# Tuning an antibody Fv against a Ner DNA-binding protein

The target is a protein from Eubacteriales that contains a Ner winged helix-turn-helix DNA-binding domain. The site combines helical residues, including an arginine and a tyrosine, with loops rich in glycine and arginine.

Target sequence: MGKSDSTGKGMKPEEIRAAMYLNRVKLKDIANDAGVSIGRIHQVIYKIGRNKGYRIRPYIAKAIGKTVEEVWPDETNKESGEACQRACL

Starting Fv: VH: QVQLVQSGGGLVQPGGSLRVSCAASGFKFRNFSMDWVRQAPGKGFEWVGRSGGKLDGYTTEYAASVRGRFTISRHTSEDLLYLELNTVKTEDTAVYFCARLFVLDDDDDGIGYVIEIWGQGTMVTVSS VL: DIQMTQSPSSVSASVGDRVIITCRASQGINSFLAWYQQKPGRAPRLLIYDADLLDSGVPSRFSGRGSGTEFTLTINSLQPEDFATYYCQQGRGSSLTFGGGTKVEIK

A model of the two together, with the target as the first chain:
């Protein structure tokens, strides 16, 4: 594995927020689409608390034109979680 | 600016019916899970039921104590949540709150529910 | 249903006191525990969710701890506006259940 391993890196919170800016998407737009609070979207992006938001992550990824795997690569290796599989598209 | 404003309620005789309403504003109502929760005078809270939002697959669920007697529904174009109380009993006397939920979920722990926002409450009194 | 046992049922305290309220679940609820404050004639207000996360705008004198079956709410340096009834709520699964409440009264 070389120094430029770009596959499976995912996105840092600041990169997610930058992608939101470029896609003209606000936290409230994602919150409304998923039916959760704005604070909950913020917490999932910034990894606050112990709850990872597996049913919420697909809405964030969709909002920035990414797959869940591109944003959080460890999540696409799970064989469960209908929300992850369905919401990515 | 998210608000839940309730109306309806009042006095009803045992065996009767009434409807309480909850007007939502400041959010995309159809996507959010919404609960009814009640508090009898001087008592704690009892969950009544849920009108599921997007993450819940839009299902409706009821507590055993009210199943078959109460109906939860929405008027989605008007952003209204309804609770219809039918065949009421004196033990249904309570303040009824509508509530907006959000969902907590985790890999191995499953799903959790939190009441984030409560309406102001509507008193229902069942008395002869 | 998961039963929530809350103690004490009431506490008399003075401004500046530390108040500790406990909830016990009849079975494991992981961290799916919330705390609410209710003043007479009013709707509850969310204080803490997921056992230890403060809701927006809640003063830092409120804190939560616990996981599994044992949970606490602590009010450090009680203020006049904190005299109220406090409820825990488990949210694991579809149905919600609540503790019996703790009335915090002025001494």
């Amino acid at each position: 594995m070389g120094k430029s391993d770009s596959t499976g890196k995912g996105m840092k919170p600041e990169e997610i927020r930058a992608a939101m800016y470029l896609n003209r998407v606000k936290l409230k737009d994602i919150a409304n689409d998923a039916g959760v609070s704005i604070g909950r979207i913020h917490q999932v992006i910034y990894k606050i608390g112990r709850n990872k938001g597996y049913r919420i992550r697909p809405y964030i990824a969709k909002a920035i034109g990414k797959t869940v795997e591109e944003v959080w690569p460890d999540e696409t290796n799970k064989e469960s979680g209908e929300a992850c599989q369905r919401a990515c598209l | 600016q998210v608000q839940l404003v309730q109306s309806g309620g009042g006095l009803v005789q045992p065996g009767g019916s009434l409807r309480v309403s909850c007007a939502a504003s400041g959010f995309k109502f159809r996507n959010f899970s919404m609960d009814w929760v009640r508090q009898a005078p001087g008592k704690g809270f009892e969950w009544v039921g849920r009108s599921g939002g997007k993450l819940d697959g839009y299902t409706t669920e009821y507590a055993a104590s009210v199943r078959g007697r109460f109906t939860i529904s929405r008027h989605t174009s008007e952003d209204l949540l309804y609770l219809e109380l039918n065949t009421v009993k004196t033990e249904d006397t309570a303040v009824y709150f509508c509530a907006r939920l959000f969902v907590l979920d985790d890999d191995d722990d499953g799903i959790g529910y939190v009441i984030e926002i409560w309406g102001q409450g509507t008193m229902v009194t069942v008395s002869s | 249903d998961i039963q929530m046992t809350q103690s004490p049922s009431s506490v008399s305290a003075s401004v500046g006191d530390r108040v500790i309220i406990t909830c016990r679940a009849s079975q494991g609820i992981n961290s799916f525990l919330a705390w609410y404050q209710q003043k007479p004639g009013r709707a509850p207000r969310l204080l803490i969710y997921d056992a230890d996360l403060l809701d927006s705008g809640v003063p830092s004198r409120f804190s939560g701890r616990g996981s599994g079956t044992e949970f606490t709410l602590t009010i450090n340096s009680l203020q006049p506006e904190d005299f109220a009834t406090y409820y825990c709520q488990q949210g694991r699964g579809s149905s919600l259940t609540f503790g019996g409440g703790t009335k915090v009264e002025i001494k």

All structures and binding effects described here come from computational prediction, not from experiments. Residues are numbered sequentially along each chain. Binder residues are labelled VH or VL, and the others belong to the target.

At the start, CDR-H1 and CDR-H2 meet target residues 32 to 36 and Tyr59, CDR-H3 reaches Arg40 and the loop from Asn51 to Arg55, and VL faces Gln43, Gly49 and Arg50. Each step tests a substitution against the baseline, the best design so far.

## CDR-L2 and the CDR-H3 loop

Step 1 changes VL Asp52 to Pro. Binding-wise, the variant is predicted to be about unchanged. The aspartate forms a salt bridge with Arg50, whereas proline makes no stable contact. VL Ser31 also loses its packing against Arg50, while VH Phe102 gains contact with Ser37. The bridge appears dispensable in this setting. The baseline keeps Asp.

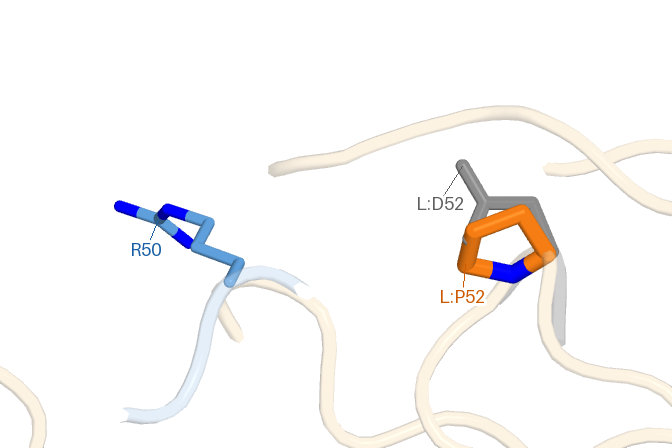
VL Asp52 to Pro near Arg50, with the old side chain in gray, the new one in orange and the target in blue. Dashes in these pictures mark polar contacts in a single prediction; the text counts only contacts that most of the models share.

In step 2, changing VH Glu116 to Tyr should make binding far weaker. The glutamate only grazes Ser37, yet with tyrosine the model finds no reliable binding arrangement. So light a contact does not explain the loss, though a large ring might disturb the base of CDR-H3. The substitution is dropped.

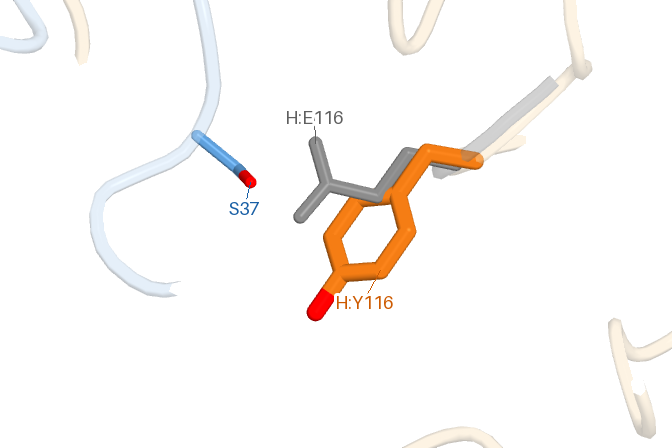
VH Glu116 to Tyr, shown with target Ser37.

Here is what VH Asp105 to Thr does in step 3: it sharply lowers predicted affinity. The aspartate hydrogen bonds through its backbone to Asn51 and Gly53, bonds to the backbone of Tyr54 and Arg55, and packs against Gly53 and Arg55. With threonine, the complex cannot be modelled with confidence. Branching close to the backbone may be a poor fit for this part of the loop. The baseline stands.

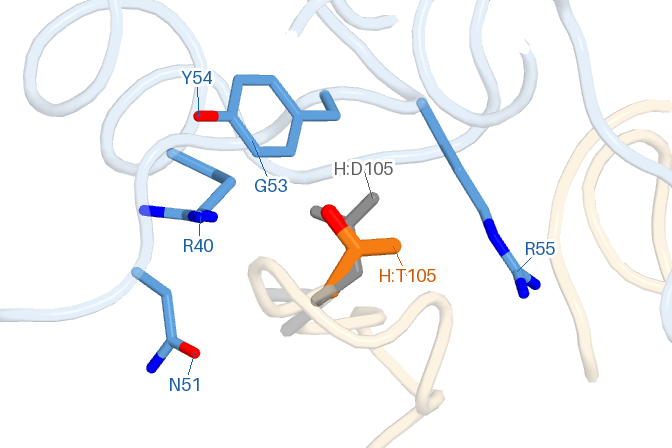
VH Asp105 to Thr, shown with target Arg40, Asn51, Gly53, Tyr54 and Arg55.

Step 4, VH Arg100 to Met, leaves computed binding essentially unchanged. Arginine just brushes Ser37, and methionine has no consistent contact with the target. Both side chains are long and flexible, and the positive charge seems to add little. Arg is retained.

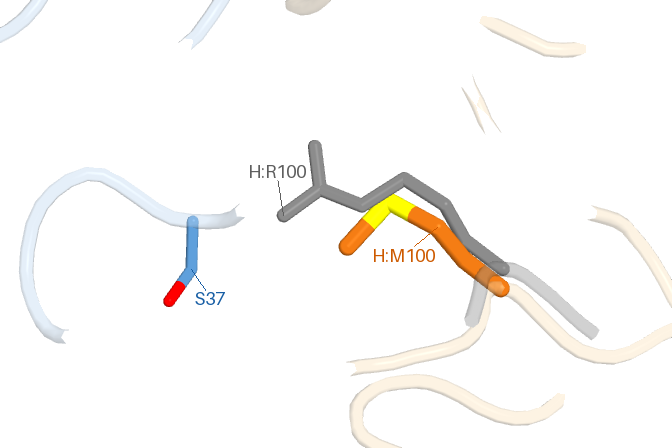
VH Arg100 to Met, shown with target Ser37.

## Around target Asn51 and Arg40

In step 5, changing VL Phe32 to Trp is expected to make binding tighter. Phenylalanine hardly reaches Asn51, whereas tryptophan hydrogen bonds to it, and VH Phe102 picks up packing against Ser37. Tryptophan keeps an aromatic surface while adding a ring NH that can donate a hydrogen bond, which plausibly suits this polar neighbour. It enters the baseline.

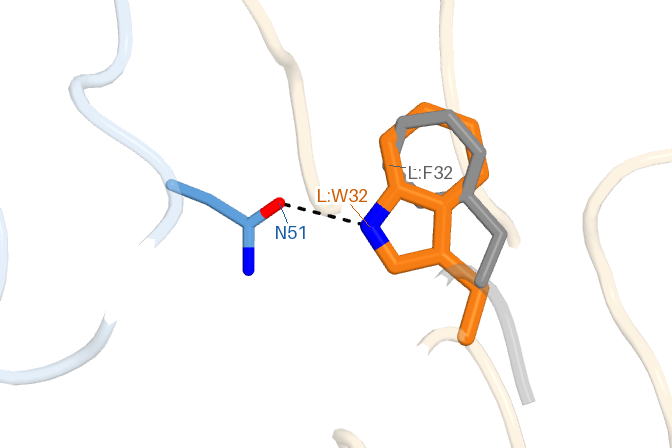
VL Phe32 to Trp, shown with target Asn51.

Step 6, VH Asp105 to Asn, raises predicted affinity. In the current baseline the aspartate forms a salt bridge with Arg40 and bonds to the backbone from Gly53 to Arg55. Asparagine gives these up and only skims Asn51. However, neighbouring VH Asp106 takes over the Arg40 bridge and packs against Gly53, and VH Leu55 meets Val36. Hydrogen bonds from VH Val103 to Arg40 and from VL Asp50 to Asn51 are lost.

The gain may come from the loop settling differently. Asparagine retains aspartate's shape, as threonine does not, so shape may matter more here than charge. Asn is carried forward.

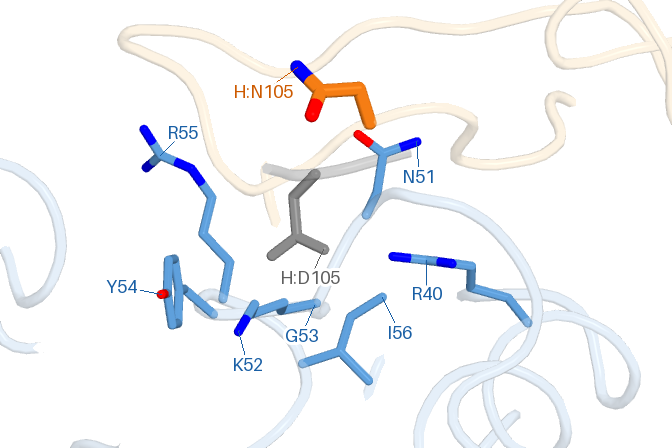
VH Asp105 to Asn, shown with target Arg40 and the stretch from Asn51 to Ile56.

Step 7 changes VH Phe102 to Asp, and modelled binding is improved. Phenylalanine simply packs against Ser37 and Arg40. Aspartate keeps that packing, hydrogen bonds to both the side chain and backbone of Ser37, and forms a salt bridge with Arg40. VH Asp106 switches its bridge from Arg40 to Arg55, while the backbones of VH Val103 and VH Asp107 bond to Arg40 and Arg55 respectively. Some packing against Val36 is lost. A small carboxylate seems well matched to a hydroxyl beside a positive charge, and it joins the baseline.

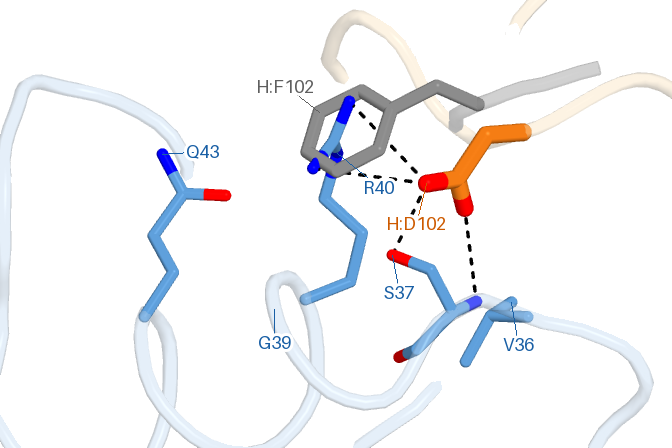
VH Phe102 to Asp, shown with target Val36, Ser37, Gly39, Arg40 and Gln43.

## Contacts with Arg55, Arg50, Ser37 and Tyr59

In step 8, changing VH Ile111 to His should make binding no different. Isoleucine packs against Arg55, which histidine scarcely contacts. The salt bridges from VH Asp106 to Arg55 and from VH Asp108 to Lys78 disappear, but those same aspartates gain hydrogen bonds to Gly53 and Arg55 respectively. The changes may roughly cancel. Ile stays.

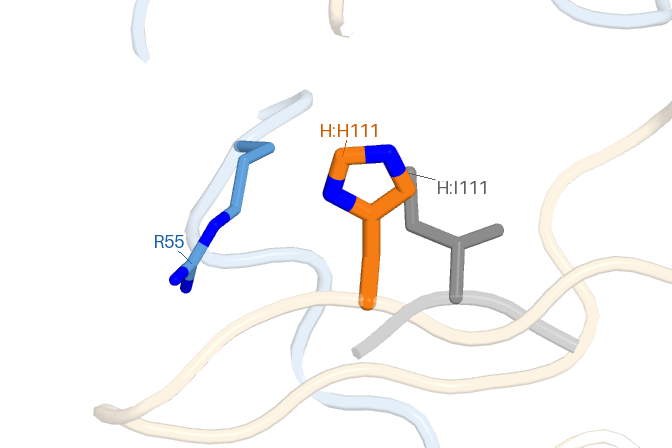
VH Ile111 to His, shown with target Arg55.

Step 9, VL Ser31 to Asn, lowers predicted affinity. Serine hydrogen bonds to Arg50 and packs against it, while asparagine makes only a glancing contact. Salt bridges from VL Asp50 to Arg50 and from VH Asp108 to Lys78 also go, although VH Asp106 gains bonds to Gly53 and Ile56. The larger amide probably fits less well beside Arg50 than the short hydroxyl. The baseline keeps Ser.

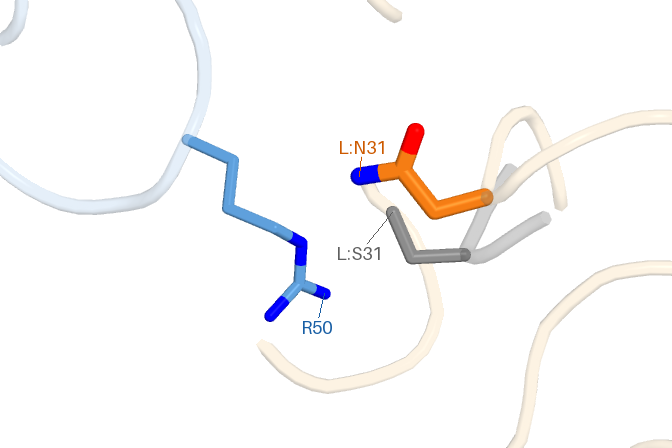
VL Ser31 to Asn, shown with target Arg50.

Step 10 changes VH Asp102 to Tyr, and binding is predicted to be severely impaired. Tyrosine still packs against Ser37 and Arg40 and adds a hydrogen bond to Gln43, but it forfeits the Ser37 hydrogen bonds and the Arg40 salt bridge. The links from VH Asp106 and VH Asp107 to Arg55 vanish too. Together with step 7, this suggests that an aromatic ring, even with a hydroxyl, cannot match the carboxylate. Asp remains.

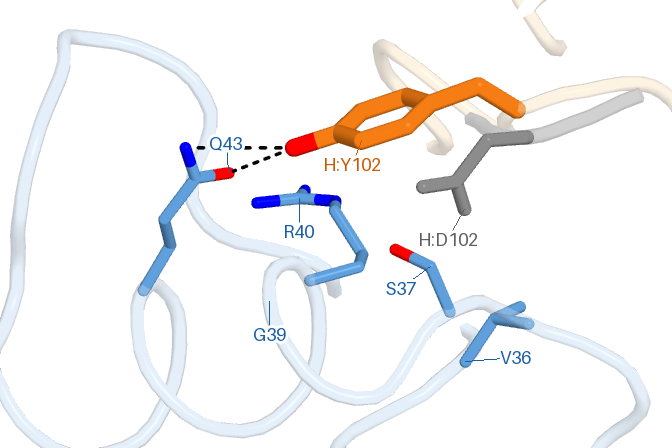
VH Asp102 to Tyr, shown with target Val36, Ser37, Gly39, Arg40 and Gln43.

In step 11, changing VH Leu55 to Tyr is expected to make binding much weaker. Leucine packs against Tyr59, whereas the new ring lies against Val36 and Arg55. VH Val103 shifts from Ile56 to Val36, and VH Asp108 loses its bridge to Lys78. The bulkier side chain may be unable to occupy leucine's place beside Tyr59, and its new contacts apparently do not compensate. It is not kept.

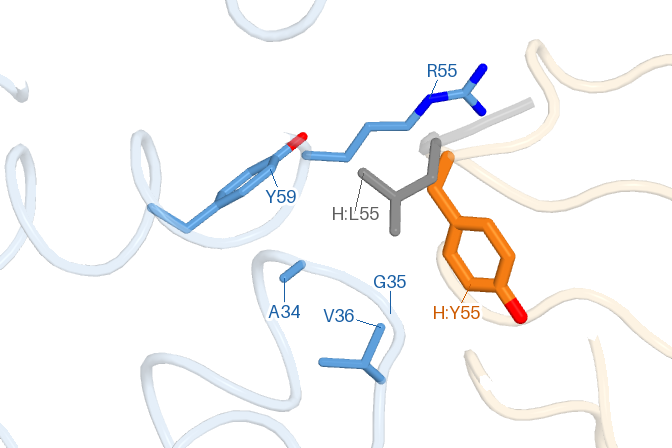
VH Leu55 to Tyr, shown with target Ala34, Gly35, Val36, Arg55 and Tyr59.

## CDR-L2 and CDR-H3 near Gly49, Ser37 and Asn51

Here is what VL Leu53 to Tyr does in step 12: it keeps predicted affinity about the same. Leucine lightly touches Gln43 and Gly49, and tyrosine makes no lasting contact. Nearby, VL Tyr49 gains a hydrogen bond to Gln43. Position 53 of VL seems to sit at the rim, where extra bulk matters little. The baseline is unchanged.

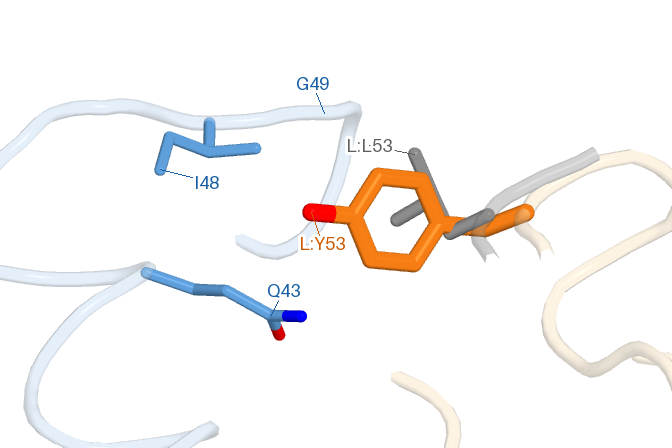
VL Leu53 to Tyr, shown with target Gln43, Ile48 and Gly49.

Step 13 changes VH Arg100 to Gly, and computed binding is impaired. The faint Ser37 contact disappears, as it does with methionine, so that alone is an unlikely cause. VH Asp108 loses its bridge to Lys78, while VH Asp106 gains bonds to Gly53 and Ile56. Since methionine is tolerated in the earlier baseline, a long side chain may support the base of CDR-H3, which glycine would leave more flexible. Arg stays.

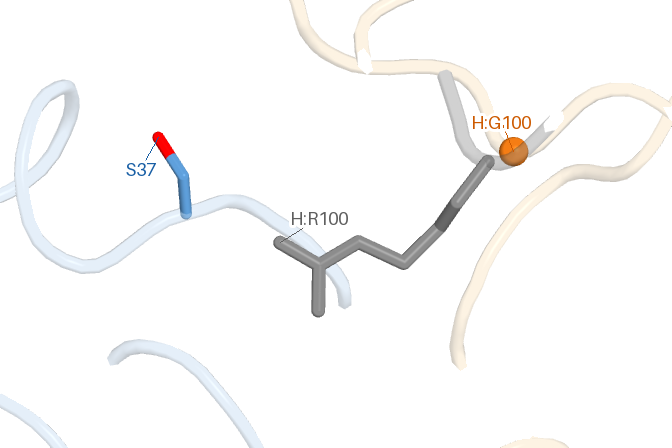
VH Arg100 to Gly, shown with target Ser37.

In step 14, changing VH Leu104 to Ile should make no real difference to binding. Both isomers make only marginal contact with Asn51, and VL Tyr49 gains a hydrogen bond to Arg40. With so little contact in this baseline, the target probably cannot distinguish their branching. Leu is retained.

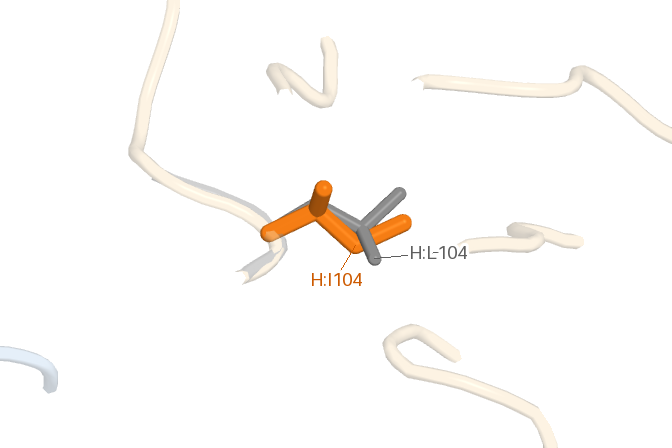
VH Leu104 to Ile, with no target residue near enough to be drawn.

Step 15, VH Glu116 to Asp, holds predicted affinity roughly level. Either acid just grazes Ser37, and the bridge from VH Asp108 to Lys78 is lost at no evident cost. Set beside step 2, this suggests that the position accepts a shorter acid much more readily than a large, uncharged ring. The baseline keeps Glu.

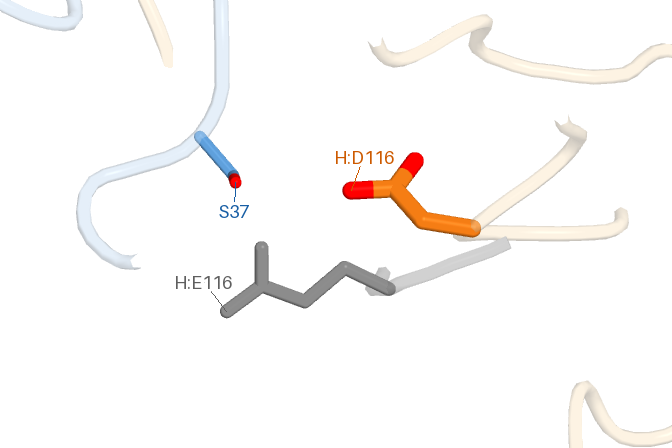
VH Glu116 to Asp, shown with target Ser37.

## The assembled interface

The best design carries VL Phe32 to Trp, VH Asp105 to Asn and VH Phe102 to Asp. It is predicted to bind far better than the starting Fv, and its interface is modelled with confidence.

Final Fv: VH: QVQLVQSGGGLVQPGGSLRVSCAASGFKFRNFSMDWVRQAPGKGFEWVGRSGGKLDGYTTEYAASVRGRFTISRHTSEDLLYLELNTVKTEDTAVYFCARLDVLNDDDDGIGYVIEIWGQGTMVTVSS VL: DIQMTQSPSSVSASVGDRVIITCRASQGINSWLAWYQQKPGRAPRLLIYDADLLDSGVPSRFSGRGSGTEFTLTINSLQPEDFATYYCQQGRGSSLTFGGGTKVEIK

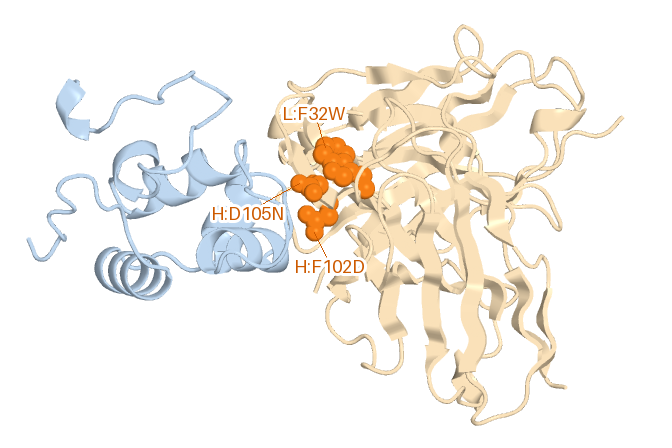
The final complex, with the target in pale blue, the binder in pale orange and the side chains that differ from the start as orange spheres.

## What this target wants from a binder

The predictions favor small polar and acidic side chains facing the target's arginines. VH Asp102 engages Ser37 and Arg40, VH Asp106 pairs with Arg55, and VL Ser31 and VL Asp50 hold Arg50. The bridges from VL Asp52 to Arg50 and from VH Asp108 to Lys78 appear less important. More negative charge is not always preferred, since VH position 105 does best with neutral Asn.

The models also favor Leu at VH position 55 against Tyr59, a long side chain at VH position 100, and Trp at VL position 32, although the tryptophan's bond to Asn51 does not persist in the final model. VH Lys28, VH Asn31, VH Phe32 and VH Lys54 contact the stretch from Asn32 to Val36 in both the starting and final designs, but their preferences are untested.

VL position 53 and VH positions 104 and 111 tolerate the substitutions tried without a predicted gain. The predictions argue against Tyr at VH positions 55, 102 and 116, Thr at VH 105, Gly at VH 100 and Asn at VL 31.